The target is the flagellar protein FliT from Betaproteobacteria.

Target sequence: MSNTLLHYYESIASSSKVMVCAAREGDWNEVFRVEEICSYLIAELNAVKEWESLTDQEEKRKRALLRSILADDAEIRNLKEPWLSRLSTWLGLPTPRSTTQAPYH

Starting minibinder sequence: SLERAREDAEALARLLEREEERFEELKEAVRETPDDEEFVELFEEVVESFKESNEEALEEALRIVREA

Predicted starting complex, target first:
């Protein structure tokens, strides 16, 4: 039977992957909607963790899931500024002074 | 379409406004992890990078929403 605490980590990591996919497509409405689910799961996780413990094997799984979540958050962060820059160029507005990537279109 | 682009920029602005709170909540979960010093350092580096860039990104997203 799965540990309830580990199940929350797994659900958060799964939602994180969905957010990355949406961010790659520039669908920030979907990112925001899934992020709301993610925030709810994190709040539930923090409420539950006082009452459950993990085995050594489950701790290794938790650590891998946390690494995945942090990597996904970093990728989403790195996608936001180039997307805003491309959108500003498409709309004919001034772009930020950031220099990460020139828009191709 | 322009309406879709505005909706996406608005969603990004909302995401940026609450992103710091989400990271603080996740940081609490990370503190319970054995051998968590490496994770805490990585997590804090990500959060600090977000804080520095988020104000500029939020203002840009809000400007796009107002002007588009």
């Amino acid at each position: 039977m799965s540990n309830t605490l580990l199940h929350y980590y797994e659900s958060i990591a799964s939602s994180s992957k969905v957010m990355v996919c949406a961010a790659r497509e520039g669908d920030w409405n979907e990112v925001f909607r899934v992020e709301e689910i993610c925030s709810y799961l994190i709040a539930e996780l923090n409420a539950v963790k006082e009452w459950e413990s993990l085995t050594d094997q489950e701790e290794k799984r938790k650590r891998a899931l946390l690494r995945s979540i942090l990597a996904d958050d970093a990728e989403i962060r790195n996608l936001k500024e180039p997307w805003l820059s491309r959108l500003s160029t498409w709309l004919g507005l001034p772009t930020p002074r950031s220099t990460t990537q020139a828009p191709y279109h | 379409s322009l309406e879709r682009a505005r909706e996406d920029a608005e969603a990004l602005a909302r995401l940026l406004e609450r992103e710091e709170e989400r990271f603080e909540e996740l940081k609490e979960a990370v503190r319970e992890t054995p051998d968590d010093e490496e994770f805490v350092e990585l997590f804090e580096e990500v959060v600090e990078s977000f804080k520095e860039s988020n104000e500029e990104a939020l203002e840009e997203a809000l400007r796009i929403v107002r002007e588009a």

Nothing here was measured: every structure and every effect on binding is a computer prediction.

## Candidate 1: R14H and A57K

With R14H and A57K, computed binding goes down. In the parent, the best design so far, Arg14 rests against the target's Phe32, while Ala57 only grazes its Leu84. A shorter histidine may lose the first contact, or lysine may crowd the second, but the candidate cannot be placed reliably enough to tell.

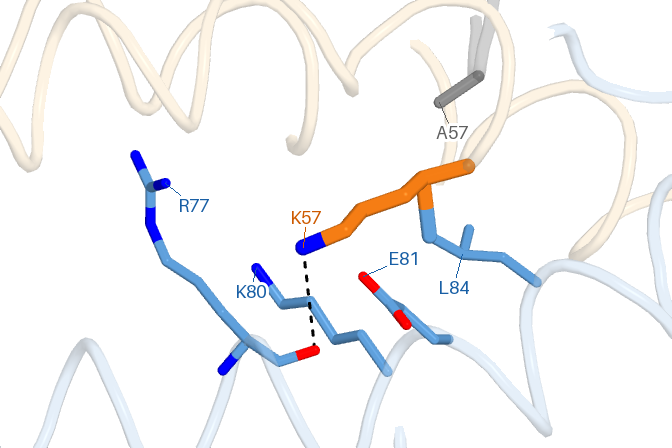
A57K near the target's Lys80, Glu81 and Leu84, with the old side chain gray, the new one orange and target residues blue. Dashes in these pictures mark polar contacts in a single prediction; the text counts only contacts that most of the models share.

## Candidate 2: E60K

E60K leaves computed binding about level, and the parent stays. The binder's Glu60 touches the target's Leu84 and hydrogen-bonds to its Ser88. Tolerance of a charge reversal suggests that the acid matters little, although the new complex is uncertain.

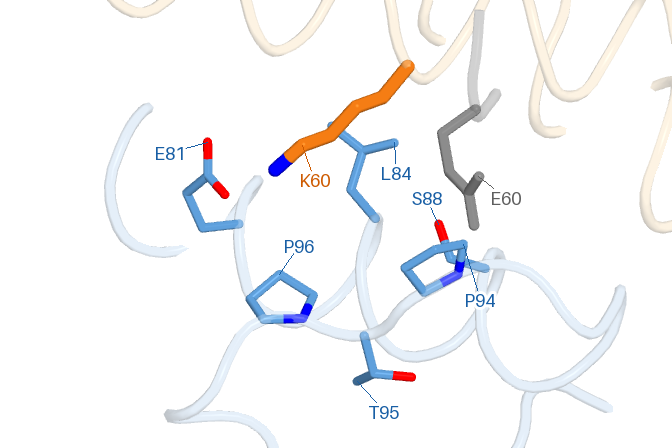
E60K beside the target's Leu84, Ser88 and Pro94.

## Candidate 3: R14P and R18P

The predicted effect of R14P with R18P is negative. Both parent arginines lie against the target's Phe32, and Arg18 forms a salt bridge with the target's Glu35. No dependable arrangement emerges, but prolines lack a backbone NH and probably disrupt the binder's first helix.

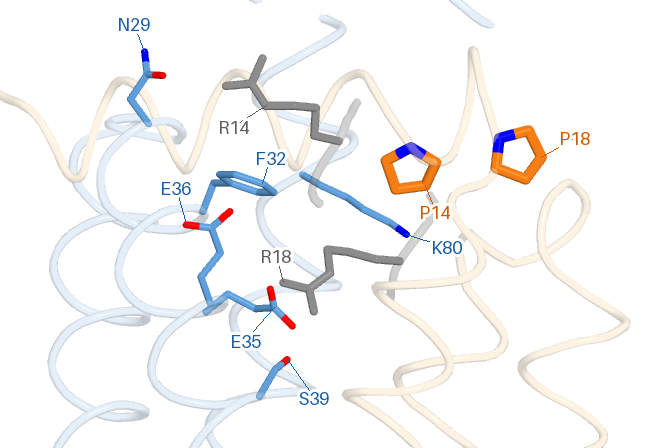
R14P and R18P laid onto the parent's pose, near the target's Phe32 and Glu35.

## Candidate 4: L15I and L26G

Combining L15I and L26G lowers computed binding. The parent's Leu15 nestles among the target's Trp28, Val31, Phe32 and Glu35, and its Leu26 meets the target's Ile42. Isoleucine changes the shape of one contact, while glycine removes the other side chain and tends to loosen helices. Either could be responsible, and the new interface is unresolved.

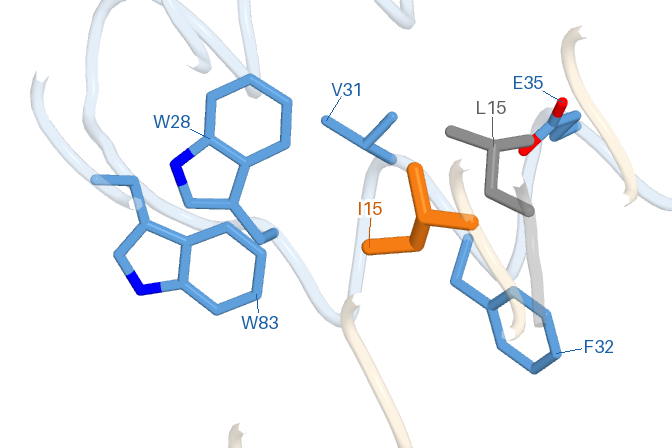
L15I among the target's Trp28, Val31, Phe32 and Glu35.

## Candidate 5: A9R and N54I

A9R and N54I together have a negative predicted effect. In the parent, little Ala9 sits against the target's Trp83, and Asn54 hydrogen-bonds to the target's Lys80. Arginine may be too large, and isoleucine's side chain cannot make that bond. Without a trustworthy complex, both remain guesses.

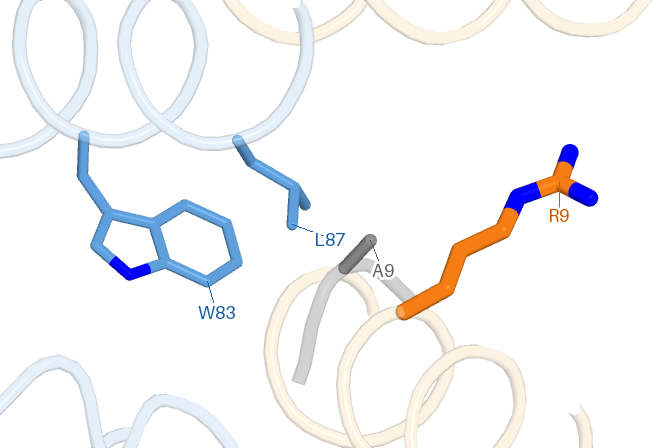
A9R laid onto the parent's pose, near the target's Trp83 and Leu87.

## Candidate 6: F23L

After F23L, computed binding is essentially unchanged, so the parent is retained. The binder's Phe23 leans on the target's Asp73, which leucine hardly reaches. Neighboring contacts are both gained and lost, and the aromatic ring appears dispensable.

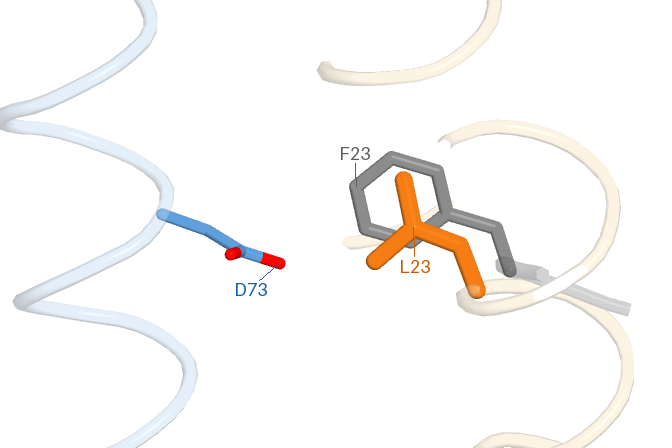
F23L beside the target's Asp73.

## Candidate 7: F39Y and S53W

Computed binding falls with F39Y and S53W. The parent's Phe39 contacts the target's Leu66 and Arg67, whereas Ser53 has no lasting partner on FliT. An added hydroxyl might suit the first site poorly, or tryptophan might overfill the second. The modelled placement is too doubtful to decide.

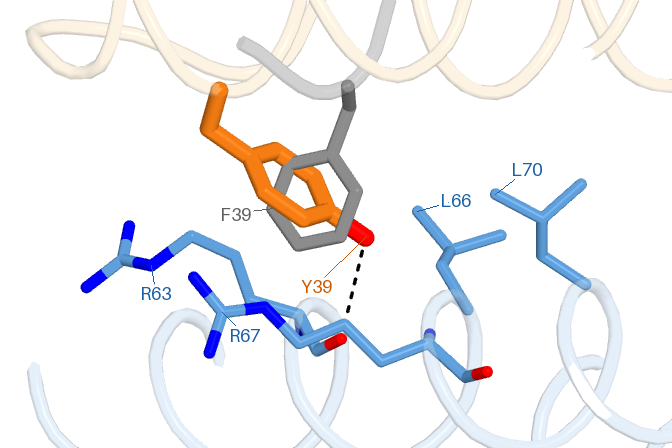
F39Y near the target's Arg63, Leu66, Arg67 and Leu70.

## Candidate 8: E19Q and N54H

For E19Q plus N54H, the predicted effect is negative. The target's Lys80 lies near both sites, brushing the binder's Glu19 and hydrogen-bonding to its Asn54. Removing the acid or enlarging the hydrogen-bond partner could disturb this patch, but no clear binding mode shows how.

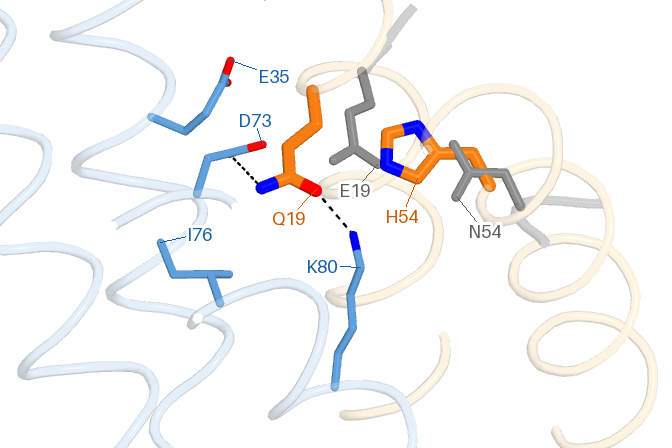
E19Q and N54H near the target's Asp73, Ile76 and Lys80.

## Candidate 9: L16R and E60D

L16R with E60D sends computed binding down, and the complex is poorly defined. The parent's Leu16 lies along the target's Lys80, so arginine would bring two positive charges together. That seems the likelier problem, since binder position 60 tolerates lysine, though shortening Glu60 could also cost its bond to the target's Ser88.

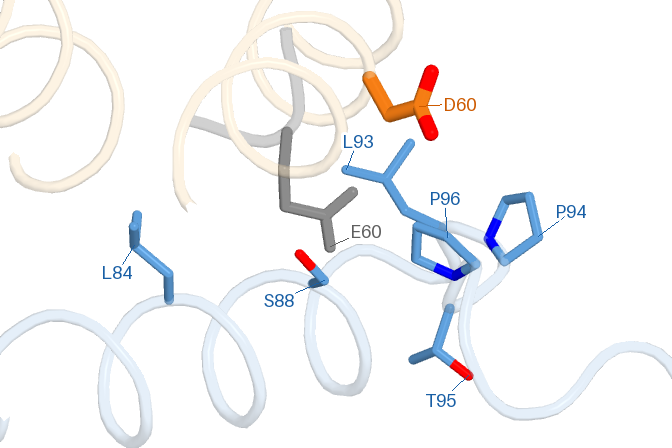
E60D near the target's Leu84, Ser88 and Pro94.

## Candidate 10: T33Q and F50R

With T33Q and F50R, computed binding goes up, and this candidate becomes the parent. In the binder's loop, Thr33 contacts the target's Lys62 and Arg63. The longer Gln33 instead reaches the target's Leu5 and Tyr9, hydrogen-bonding to the tyrosine.

On the binder's second helix, Arg50 keeps Phe50's contact with the target's Arg77 and adds a salt bridge to the target's Asp73, which may offset the like charges. Either swap could account for the gain.

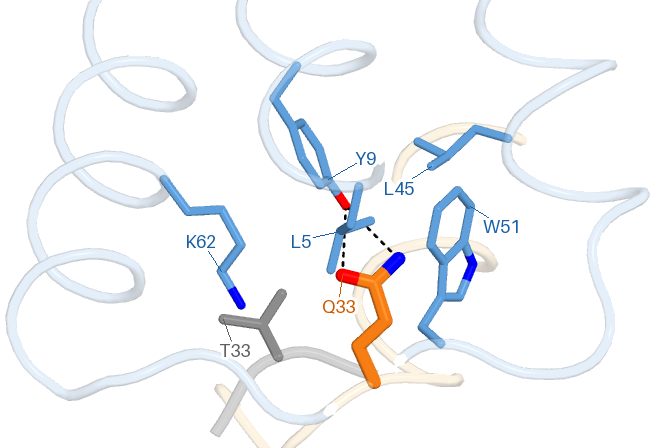
T33Q near the target's Leu5, Tyr9 and Lys62, with the old binder laid onto the new pose.

## Candidate 11: E32R

E32R has a positive predicted effect and is carried forward. The parent's Glu32 makes no persistent contact with FliT. Arginine hydrogen-bonds to the backbone of the target's Leu45, Asn46 and Val48 and rests against its Asn46 and Trp51. A long hydrogen-bond donor probably suits the backbone carbonyls exposed where this target helix ends.

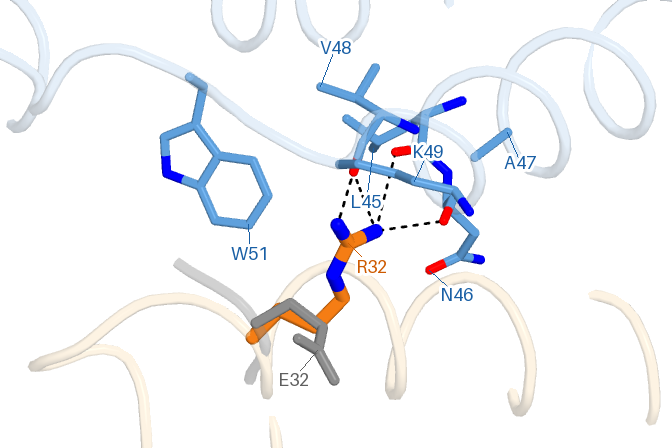
E32R beside the target's Leu45, Asn46, Val48 and Trp51.

## Candidate 12: A11N and R63F

Adding A11N and R63F brings computed binding down. The binder's Ala11 fits against the target's Trp28 and Asn29. Asparagine bonds to Asn29 and touches the target's Phe32, but leaves Trp28, while the binder's nearby Asp8 loses backbone hydrogen bonds to FliT.

At binder position 63, phenylalanine trades hydrogen bonds with the target's Ser88 and Pro94 backbone for nonpolar contact with its Leu93 and Pro94. The new contacts apparently fail to repay the losses.

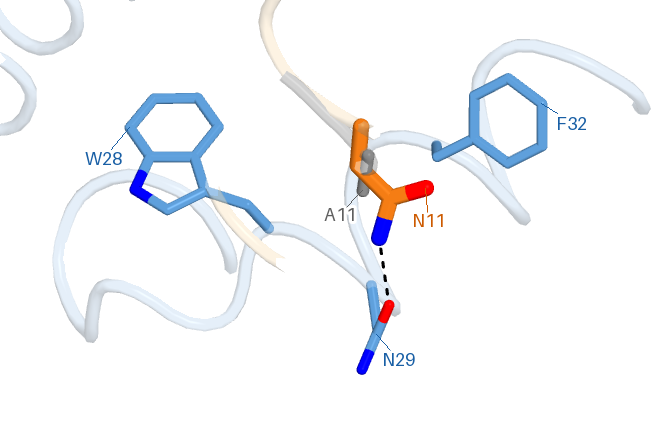
A11N beside the target's Trp28, Asn29 and Phe32.

## Candidate 13: L15E

On L15E alone, computed binding drops sharply. The binder's Leu15 occupies a largely hydrophobic patch formed by the target's Trp28, Val31 and Phe32, with Glu35 alongside. Glutamate would bury a charge there, next to another acid. That is a plausible cause, although no convincing complex is predicted.

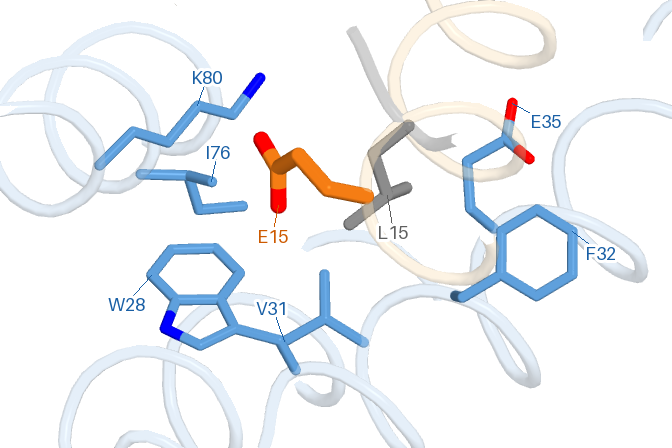
L15E laid onto the parent's pose, among the target's Trp28, Val31, Phe32 and Glu35.

## Candidate 14: E25L and S49R

The predicted effect of E25L and S49R is positive, giving a new parent. Binder position 25 keeps its backbone hydrogen bond to the target's Asn46, and position 49 has no regular contact with FliT before or after. Farther away, the binder's Ala5 picks up the target's Trp90, and its Asp8 moves from the target's Trp28 to Leu87. The contacts at the swapped sites do not explain the gain.

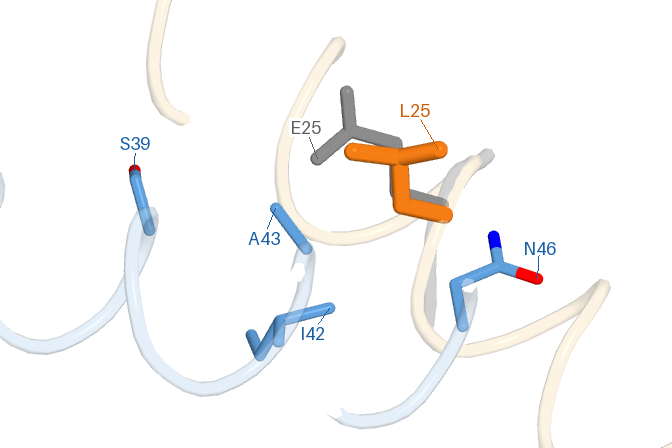
E25L near the target's Ile42 and Asn46.

## Candidate 15: F23Y and Q33E

F23Y paired with Q33E has a strongly negative predicted effect. The binder's Tyr23 gains a hydrogen bond to the target's Asp73 but loses Phe23's contact with the target's Ile69. The binder's Glu33 forms a salt bridge with the target's Lys62, yet abandons the target's Leu5, Tyr9 and Trp51, all touched by the parent's Gln33. New polar bonds seem a poor exchange for this packing, though neither swap is tested alone.

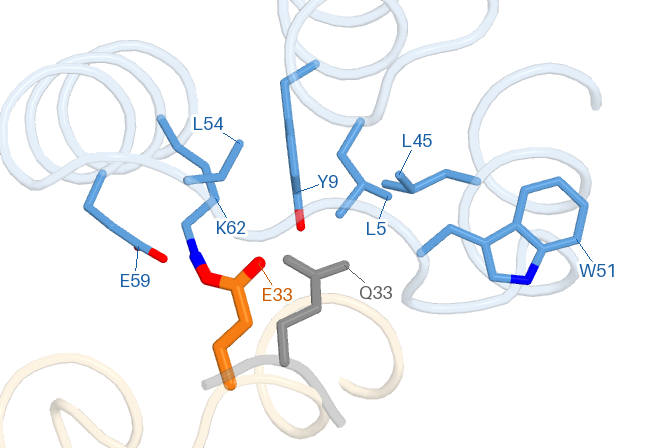
Q33E near the target's Leu5, Tyr9, Trp51 and Lys62.

## Candidate 16: E19Q and F23M

Computed binding rises with E19Q and F23M, and both are kept. The parent's Glu19 forms salt bridges with the target's Arg77 and Lys80 but sits close to its acidic Asp73. Neutral Gln19 gives up the bridges, hydrogen-bonds to Asp73 and touches the target's Ile76. The binder's Met23 preserves contact with the target's Ile69 and Asp73.

The binder also shifts, bringing Ala9 and Ala11 against the target's Trp83 and Trp28, respectively. Relief of repulsion may help, but E19Q also appears in the unfavorable candidate 8, so its value may depend on its surroundings.

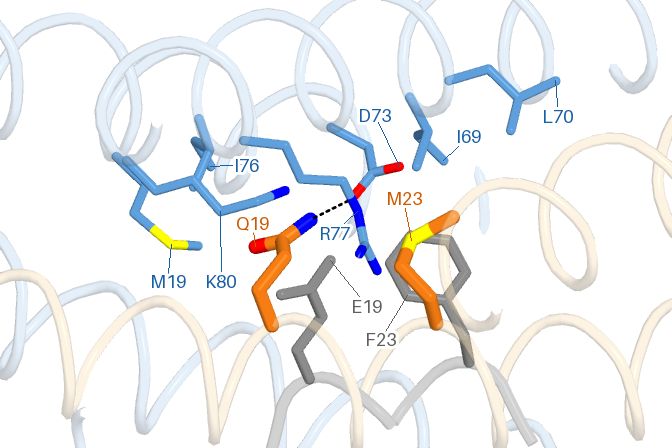
E19Q and F23M near the target's Ile69, Asp73, Ile76 and Arg77.

## Candidate 17: R18A and N54D

R18A and N54D take computed binding down. The binder's Ala18 still touches the target's Glu35 but cannot keep Arg18's salt bridge. The binder's Asp54 pairs with the target's Arg77, replacing Asn54's hydrogen bond to the target's Lys80. The binder moves too, and Ala9 and Ala11 lose their tryptophan contacts. Any of these changes could contribute.

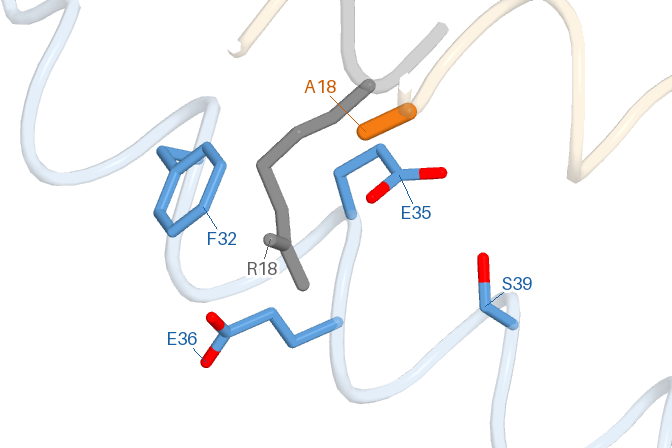
R18A near the target's Phe32 and Glu35.

## What FliT favors

Candidate 16 is the best design overall, with computed binding far above the start and a confidently predicted interface. It carries E19Q, F23M, E25L, E32R, T33Q, S49R and F50R.

Final sequence: SLERAREDAEALARLLERQEERMELLKEAVRRQPDDEEFVELFEEVVERRKESNEEALEEALRIVREA

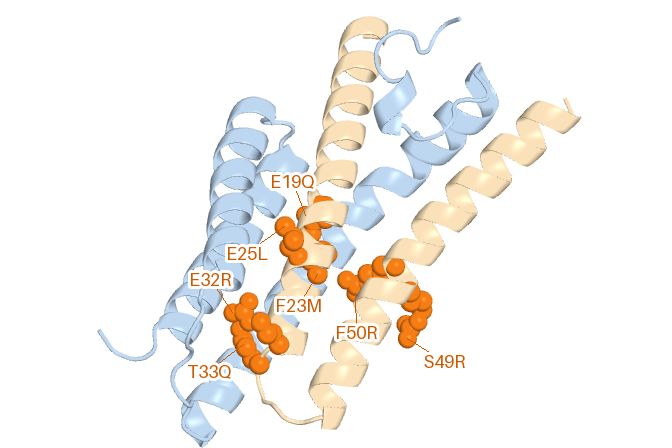
The whole final complex, with the target pale blue, the binder pale orange and side chains that differ from the start as orange spheres.

The predictions favor a hydrophobic face on the binder. Leu15, against the target's Val31, Phe32 and Ile76, has the clearest support. The binder's Leu12 and small Ala9 and Ala11 meet the target's Trp28 and Trp83, while Leu16 lies against its Ile76 and Lys80. Farther along, the binder's Met23, Leu26, Val30, Phe39 and Phe43 cover the target's Leu66, Ile69 and Leu70.

Around that face, they favor well-matched polar groups. Arginine at binder position 32, donating hydrogen bonds to the target's backbone, is the only gain traced to a single swap. The binder's Arg18 and Arg22 pair with the target's Glu35, and its Gln19 and Arg50 share the target's Asp73. Neutral amides at binder positions 33 and 54 bond to the target's Tyr9 and Lys80, respectively.

Above all, the predictions argue against an acid at binder position 15. With less certainty, because these swaps come in pairs, they discourage prolines or glycine in the first helix, replacing Asn54, and putting more polar side chains at positions 23 and 33 at the expense of packing.